# Designing a minibinder against a Butyrivibrio HAD domain protein

Target sequence: MGKVIFLDIDGVLNSNFWNADHQREISDGKYIDTEKVRLLSKLVKKAEAEIILHSGWRFWFDTDLKPLRSEAGYLAELLKKEEMQSFGLQRMMES

Starting binder: NNSIEIYGLLPPPPKDASEAEKRLYLRLAKRRVARYLKDYKNLKQNSVKVKRDDGDTVEFEVIVSDKDKPDVEETYTVIFFKLNQ

Predicted complex (target, then binder):
């Protein structure tokens, strides 16, 4: 079994050290830095890893990974372009 | 030797970070460790130590116990990959 990486969105695919205005300037209000998604893709491929979304953003997807918000739709589009469309969603309860 | 490995991500650290900025970066990484462990019911986090902090990763050794069995400790390893270029 390969590695599973917990993916945070806020502060990882957007900046911990940027204010909201700077992030909007870079992302045009979409809140994702596409260069960081490409870096994530390189890391995931190198590690042969799977991704589990461990972010408040997980609540913006249904159980079939259909995005329920435009921000989640954009994230899903970017992940799909990098062949990471089959990510998991972290649940509250784990055995 | 039952260790559980958890993998996560961190942004790149600030370029030319001061010692204070480096400490803040690790403090924020420790906060993420705590958040990940909240998904595991009934665990007490007894210690968190930086085991490795190189250019590409930060590794924490986390000693935990079941609140119902406080004398039985387990080691979790939490490894963050930095999203460096």
């Amino acid at each position: 079994m390969g590695k599973v990486i917990f993916l945070d969105i806020d502060g990882v695919l957007n900046s911990n050290f940027w204010n909201a205005d700077h992030q909007r300037e870079i992302s045009d209000g979409k809140y994702i830095d596409t260069e960081k998604v490409r870096l994530l893709s390189k890391l995931v491929k190198k590690a042969e890893a799977e991704i589990i979304l461990h972010s408040g953003w997980r609540f913006w997807f249904d159980t079939d990974l259909k995005p329920l918000r435009s921000e989640a739709g954009y994230l899903a589009e970017l992940l799909k372009k990098e062949e990471m469309q089959s990510f998991g969603l972290q649940r509250m309860m784990e055995s | 030797n039952n260790s559980i490995e958890i993998y996560g991500l961190l942004p790149p650290p600030p370029k030319d970070a001061s010692e204070a900025e480096k400490r803040l970066y690790l403090r924020l990484a420790k906060r993420r460790v705590a958040r990940y462990l909240k998904d595991y019911k009934n665990l007490k986090q007894n210690s968190v130590k930086v085991k490795r902090d190189d250019g590409d990763t930060v590794e924490f050794e986390v000693i935990v116990s079941d609140k119902d069995k406080p004398d039985v400790e387990e080691t979790y390893t939490v490894i963050f990959f930095k999203l460096n270029q």

The target is a HAD domain-containing protein from an unclassified Butyrivibrio, and the binder has 85 residues. At the outset, the binder's first strand lies along target residues Lys3 to Leu7. Binder Leu9, Phe81 and Leu83 meet a hydrophobic patch formed by target Ile5, Leu7, Leu39, Leu40 and Leu43, while binder Arg32 and Arg35 form salt bridges with target Asp8.

Every structure here, and every gain, loss or tie, is computed rather than measured. Each round tests a substitution in the working design, the best binder so far.

## Round 1: Y7W

Imagine the starting binder with only Y7W changed. How does its predicted affinity compare?

Result: Predicted affinity is much lower.

Binder Tyr7, in the first strand, rests against target Lys3 and Ile5 and shares backbone hydrogen bonding with target Phe6. With tryptophan, the binder cannot be placed reliably. The larger ring may not fit beside the paired strands.

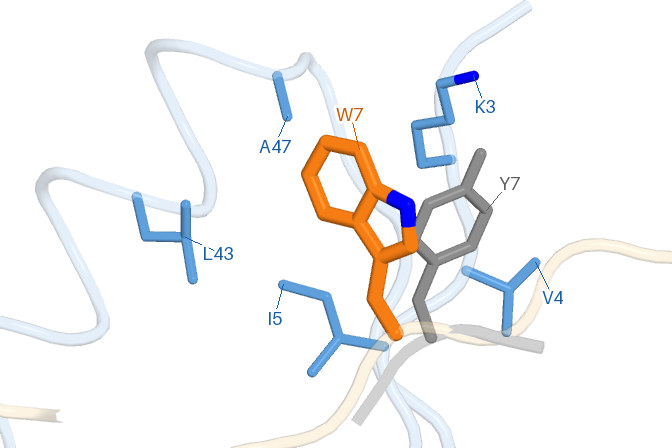
Y7W near target Lys3, Val4 and Ile5, with the old side chain gray, the new one orange and target residues blue. In every panel, a dashed line is a polar contact in that particular model; the text goes by what most predictions agree on, which may be fewer bonds.

## Round 2: I6A

Does I6A make the binder bind better in the prediction?

Result: No, predicted binding is far worse.

Binder Ile6, just before the first strand, leans on target Phe6. Alanine shortens that side chain and leaves the binding arrangement uncertain, though the lost contact alone may not explain why.

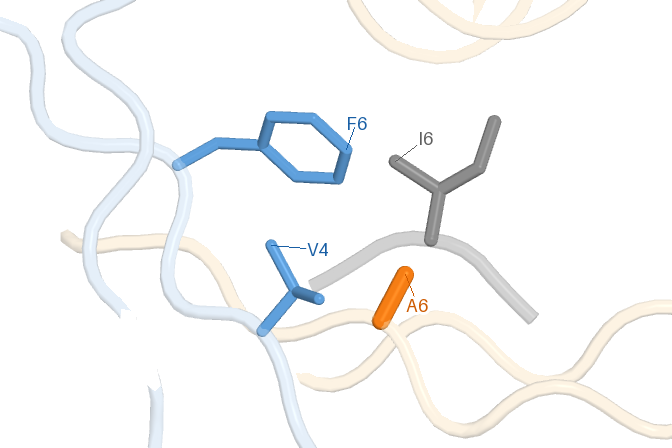
I6A beside target Val4 and Phe6.

## Round 3: L83N

Does L83N represent an improvement in predicted binding?

Result: No, it is a large predicted regression.

Binder Leu83 reaches from a loop to Leu39 and Leu40 on a target helix. Asparagine yields no dependable complex, probably because its polar amide suits these greasy neighbours poorly.

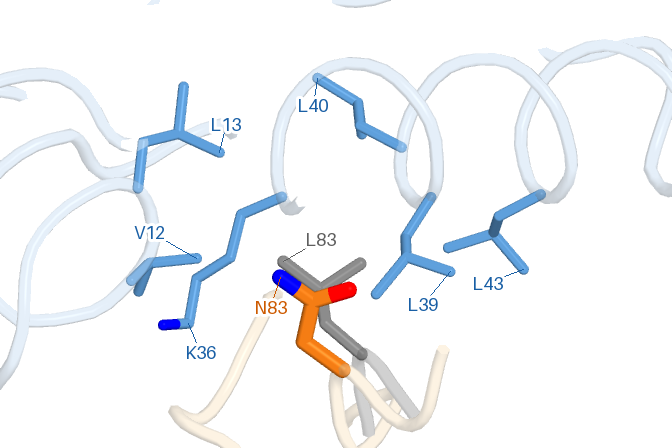
L83N laid onto the earlier design's pose, near target Lys36, Leu39 and Leu40.

## Round 4: P11N

Suppose the working design differs only by P11N. How does its expected affinity compare?

Result: Expected affinity is much higher, and this variant becomes the working design.

Binder Pro11, in a loop, only grazes target Gly11 and Val12. Asparagine hydrogen-bonds to the backbone of target Val12 and Asn14 and to target Lys36, and sits snugly against Val12 and Lys36. Elsewhere, binder Leu24 meets target Phe17, and the backbone of binder Leu83 bonds to target Lys36. The gain plausibly comes from satisfying polar groups that proline, with no hydrogen-bond donor, cannot serve.

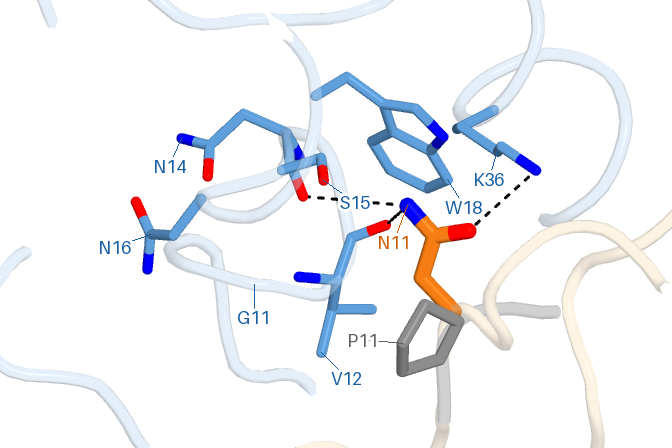
P11N among target Gly11, Val12, Asn14 and Lys36.

## Round 5: F81H

Is F81H predicted to strengthen binding?

Result: No, predicted binding falls sharply.

Binder Phe81, in the fourth strand, covers target Ile5 and Leu43. Histidine keeps no lasting contact, and the binder shifts, with its Arg35 meeting target His54 as its Tyr36 leaves that residue. A smaller, more polar ring seems a poor match for this hydrophobic patch.

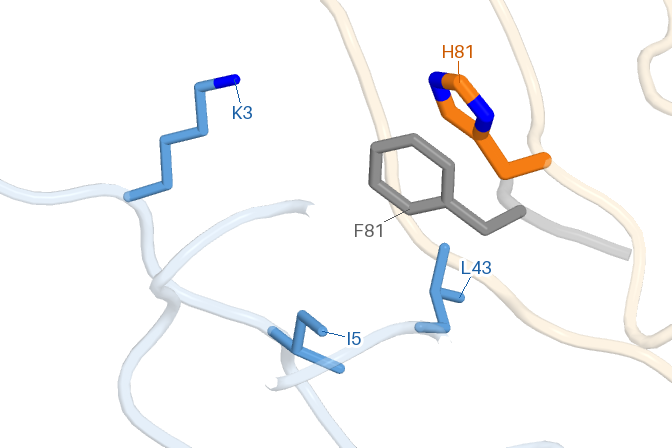
F81H near target Lys3, Ile5 and Leu43.

## Round 6: P12H

Is the P12H variant an improvement in modelled binding?

Result: No, modelled binding suffers a large setback.

Binder Pro12, in a loop, brushes target Trp18, whereas histidine finds no consistent partner. Despite some new contacts elsewhere, binder Asn11 no longer nestles against target Lys36, and binder Phe81 leaves target Ile5. Proline's rigidity may help position the surrounding interface.

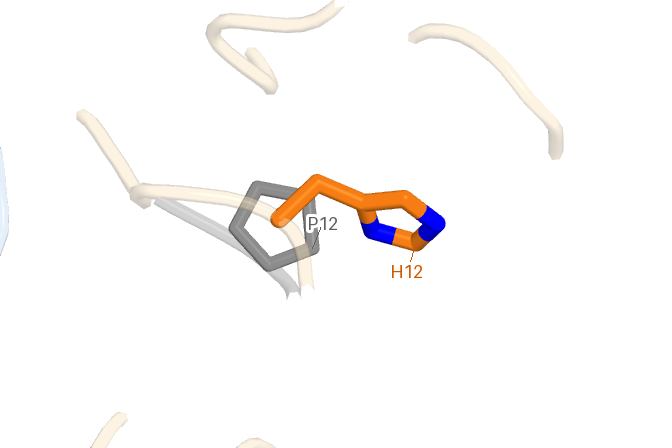
P12H, with no target residue close enough to be drawn.

## Round 7: Y25W

Picture the working design with Y25W. Where does its predicted affinity stand?

Result: Predicted affinity is far lower.

Binder Tyr25, in the first helix, lightly touches target Phe17, and tryptophan makes no stable contact. Binder Asn11 and Arg32 also lose their hydrogen bonds to the backbone of target Asn14 and Asp10, respectively. The bulkier ring may disturb how the binder sits against this target loop.

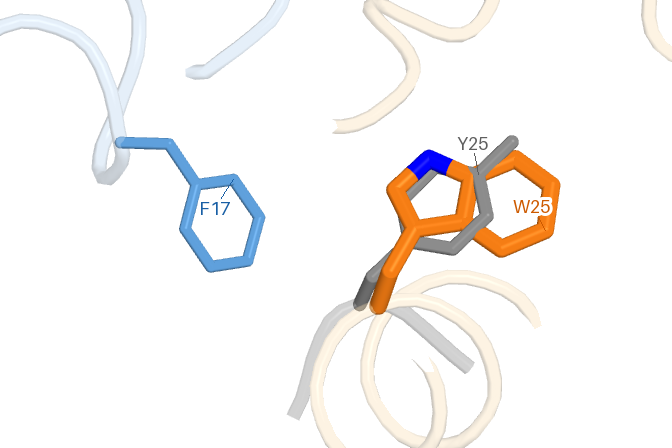
Y25W near target Phe17.

## Round 8: L83K

Should L83K be expected to improve binding?

Result: No, expected binding is much weaker.

Binder Leu83 now lies against target Lys36, Leu39 and Leu40, with its backbone bonded to Lys36. Lysine leaves the binder's placement unresolved. Like asparagine, it brings polarity to a hydrophobic surface, and its charge may also repel target Lys36.

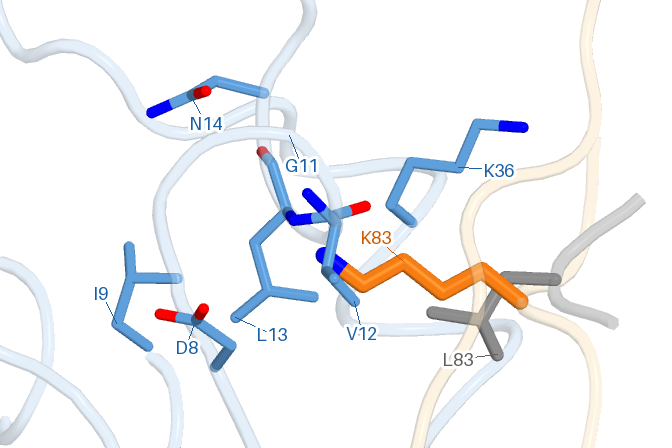
L83K laid onto the earlier design's pose, near target Val12, Leu13 and Lys36.

## Round 9: L9Y

Does L9Y mark an advance in computed binding?

Result: No, computed binding takes a large step backward.

Binder Leu9, in the first strand, is tucked among target Ile5, Leu7, Val12 and Leu40. Tyrosine gives no trustworthy arrangement of the complex. Its long ring and hydroxyl probably fit badly in this nonpolar space.

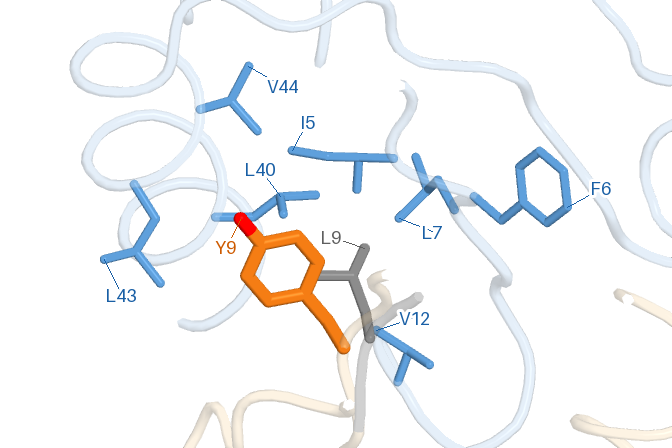
L9Y among target Ile5, Leu7, Val12 and Leu40.

## Round 10: N11S

Imagine changing the working design only by N11S. How does predicted affinity compare?

Result: Predicted affinity is roughly unchanged, so Asn11 stays.

In this binder loop, serine retains asparagine's hydrogen bonds to target Lys36 and the Val12 backbone, and still fits against both residues. It loses the bond to target Asn14, which suggests that this bond is dispensable when a small polar side chain keeps the others.

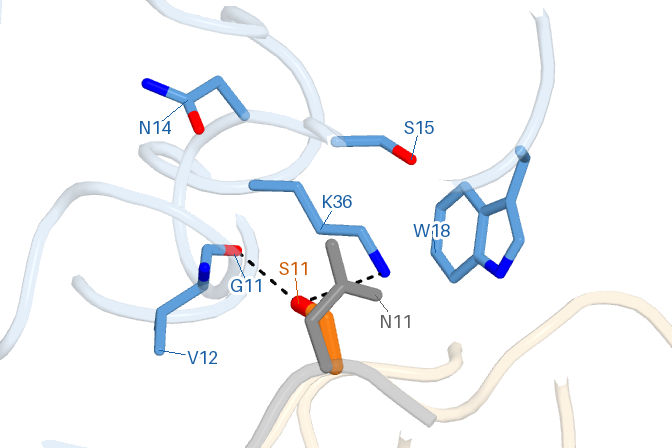
N11S near target Val12, Asn14 and Lys36.

## Round 11: L83A

Does L83A make modelled binding stronger?

Result: No, modelled binding drops steeply.

Alanine removes most of the binder side chain that reaches target Lys36, Leu39 and Leu40, and no convincing complex emerges. Together with asparagine and lysine, this suggests that the position needs both hydrophobic character and enough bulk.

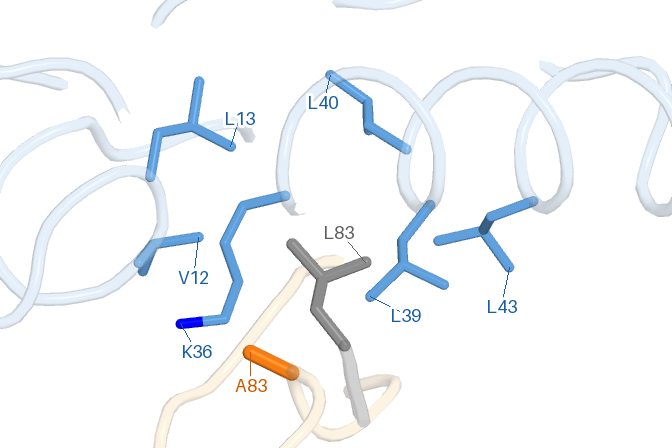
L83A near target Lys36, Leu39 and Leu40.

## Round 12: K41F

Does K41F represent progress in predicted binding?

Result: No, it is a predicted regression.

Binder Lys41, in a loop, just skims target Ser95, and phenylalanine has no persistent partner. Binder Tyr36 and Tyr40 gain interactions with target Phe6, and binder Arg35 with target His54, so the contacts do not explain the decline.

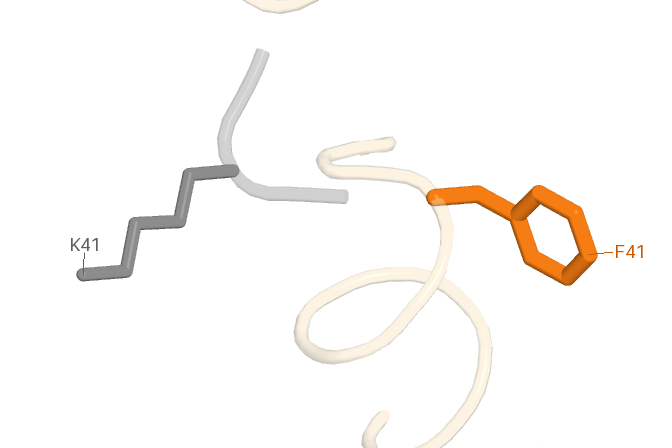
K41F with the old binder laid onto the new pose and no target residue close enough to be drawn.

## Round 13: D39S

Consider the working design with D39S. How does its computed affinity compare?

Result: Computed affinity is comparable, so Asp39 stays.

Binder Asp39, in the first helix, hydrogen-bonds to target His54 and Gln90 and touches target Met93. Serine keeps only the His54 bond, while binder Arg35 gains one to the His54 backbone. Either the lost contacts matter little or the new one compensates.

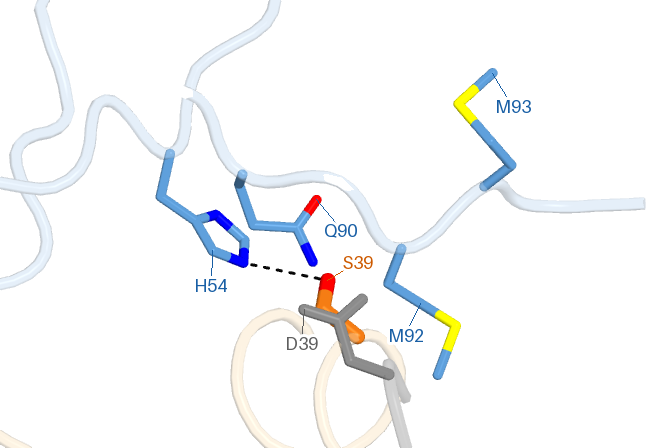
D39S near target His54, Gln90 and Met93.

## Round 14: P14I

Is binding predicted to go up with P14I?

Result: No, predicted binding is far poorer.

Binder Pro14, in a loop, rests on target Trp18 in the working design. With isoleucine, the binder's position becomes doubtful. Hydrophobicity alone appears insufficient, perhaps because proline both shapes the loop and presents a compact ring to the tryptophan.

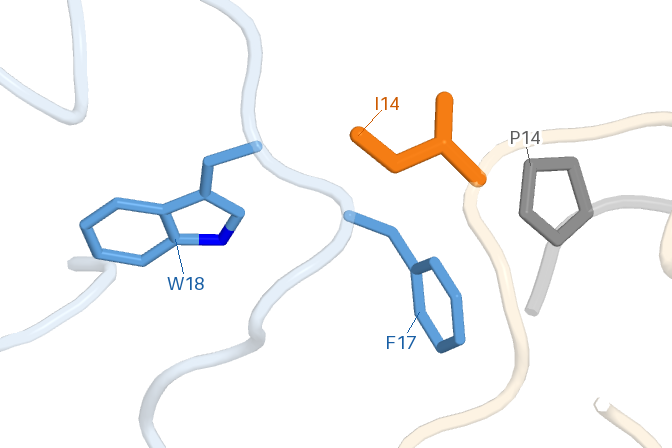
P14I near target Phe17 and Trp18.

## Round 15: I6G

Is the I6G variant an improvement in expected binding?

Result: Yes, expected binding improves, and this variant becomes the working design.

Where binder Ile6 leans on target Phe6, glycine only brushes target Val4 and Phe6. Neighbouring binder Tyr7 gains backbone pairing with target Val4, although it loses contact with target Ile5, and binder Tyr36 leaves target His54.

Alanine fared badly here, so shrinking the side chain is not a sufficient explanation. Glycine's backbone freedom may let the strand pairing extend. However, alanine was tested before P11N, so the comparison is imperfect.

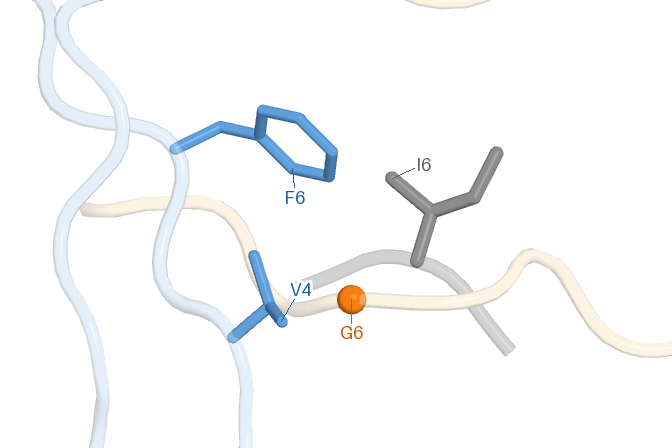
I6G beside target Val4 and Phe6.

## Round 16: Y7I

Suppose the working design now carries Y7I. How does its predicted affinity compare?

Result: Predicted affinity is much lower.

Binder Tyr7 lies against target Lys3 and pairs through its backbone with target Val4 and Phe6. Isoleucine retains only the Phe6 pairing, although binder Arg35 gains contact with target His54. Since tryptophan also fared poorly, tyrosine's particular shape may be what suits this strand edge.

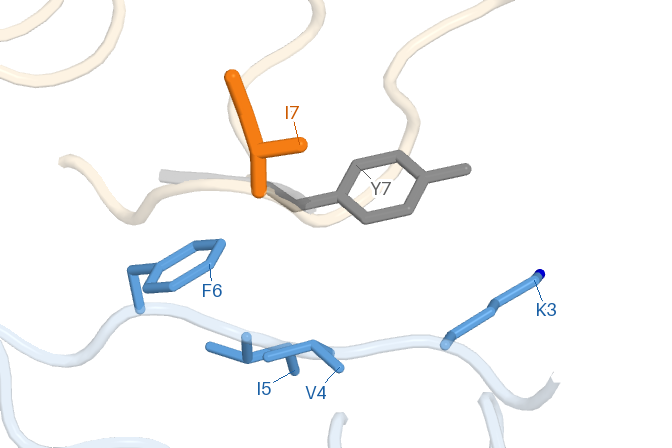
Y7I beside target Lys3, Val4, Ile5 and Phe6.

## Round 17: N11E

Does N11E make the binder bind better in the model?

Result: No, modelled binding is far worse.

Binder Asn11 hydrogen-bonds to target Val12, Asn14 and Lys36, and now through its backbone to target Trp18. Glutamate might seem a natural partner for Lys36, yet it produces no reliable complex. Unlike asparagine and serine, its longer, charged side chain cannot donate hydrogen bonds, which this target loop may require.

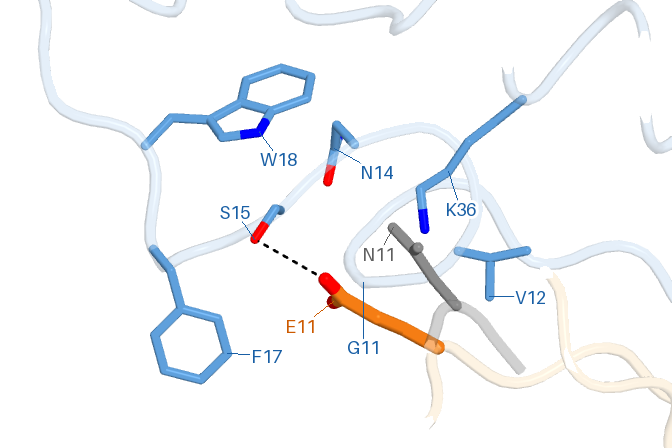
N11E near target Val12, Asn14, Trp18 and Lys36.

## Round 18: P14N

Does P14N represent an improvement in computed binding?

Result: No, it is a large computed regression.

Asparagine loses binder Pro14's contact with target Trp18. Binder Pro13 also leaves Trp18, and binder Asn11 loses its bonds to target Asn14 and Trp18, though binder Glu21 reaches target Phe17. As with isoleucine, removing proline probably unsettles the loop.

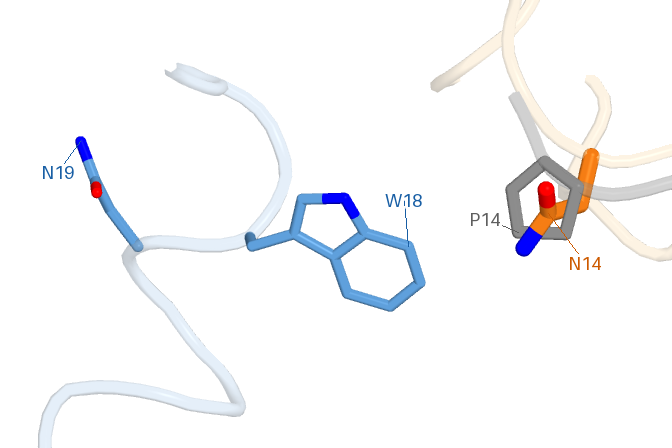
P14N near target Trp18 and Asn19.

## The final design

The best design carries I6G+P11N. Its interface is modelled with confidence, and it is predicted to bind far better than the starting binder.

Final binder: NNSIEGYGLLNPPPKDASEAEKRLYLRLAKRRVARYLKDYKNLKQNSVKVKRDDGDTVEFEVIVSDKDKPDVEETYTVIFFKLNQ

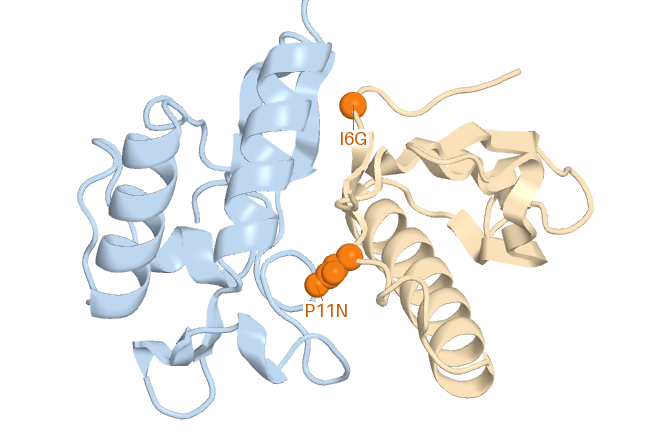
The whole final complex, with the target pale blue, the binder pale orange and the side chains that differ from the start as orange spheres.

## What this target wants from a binder

The predictions favor backbone pairing with target Val4 and Phe6, supplied by binder Tyr7 with a flexible Gly6 beside it. They also favor well-fitted hydrophobic side chains at binder Leu9, Phe81 and Leu83, covering target Ile5, Leu7, Val12, Leu39, Leu40 and Leu43.

At binder position 11, they favor a small, neutral hydrogen-bonding residue, asparagine or serine, facing target Val12 and Lys36. Binder Pro12, Pro14 and Tyr25 are best retained near target Phe17 and Trp18. Binder Arg32 and Arg35 keep their salt bridges to target Asp8, though neither is tested by substitution, and binder position 39 accepts aspartate or serine.

The predictions disfavor polar or undersized replacements over the hydrophobic patch, larger rings at binder positions 7, 9 and 25, glutamate at 11, and loss of the prolines at 12 and 14. Alanine at 6, isoleucine at 7 and phenylalanine at 41 are also best avoided.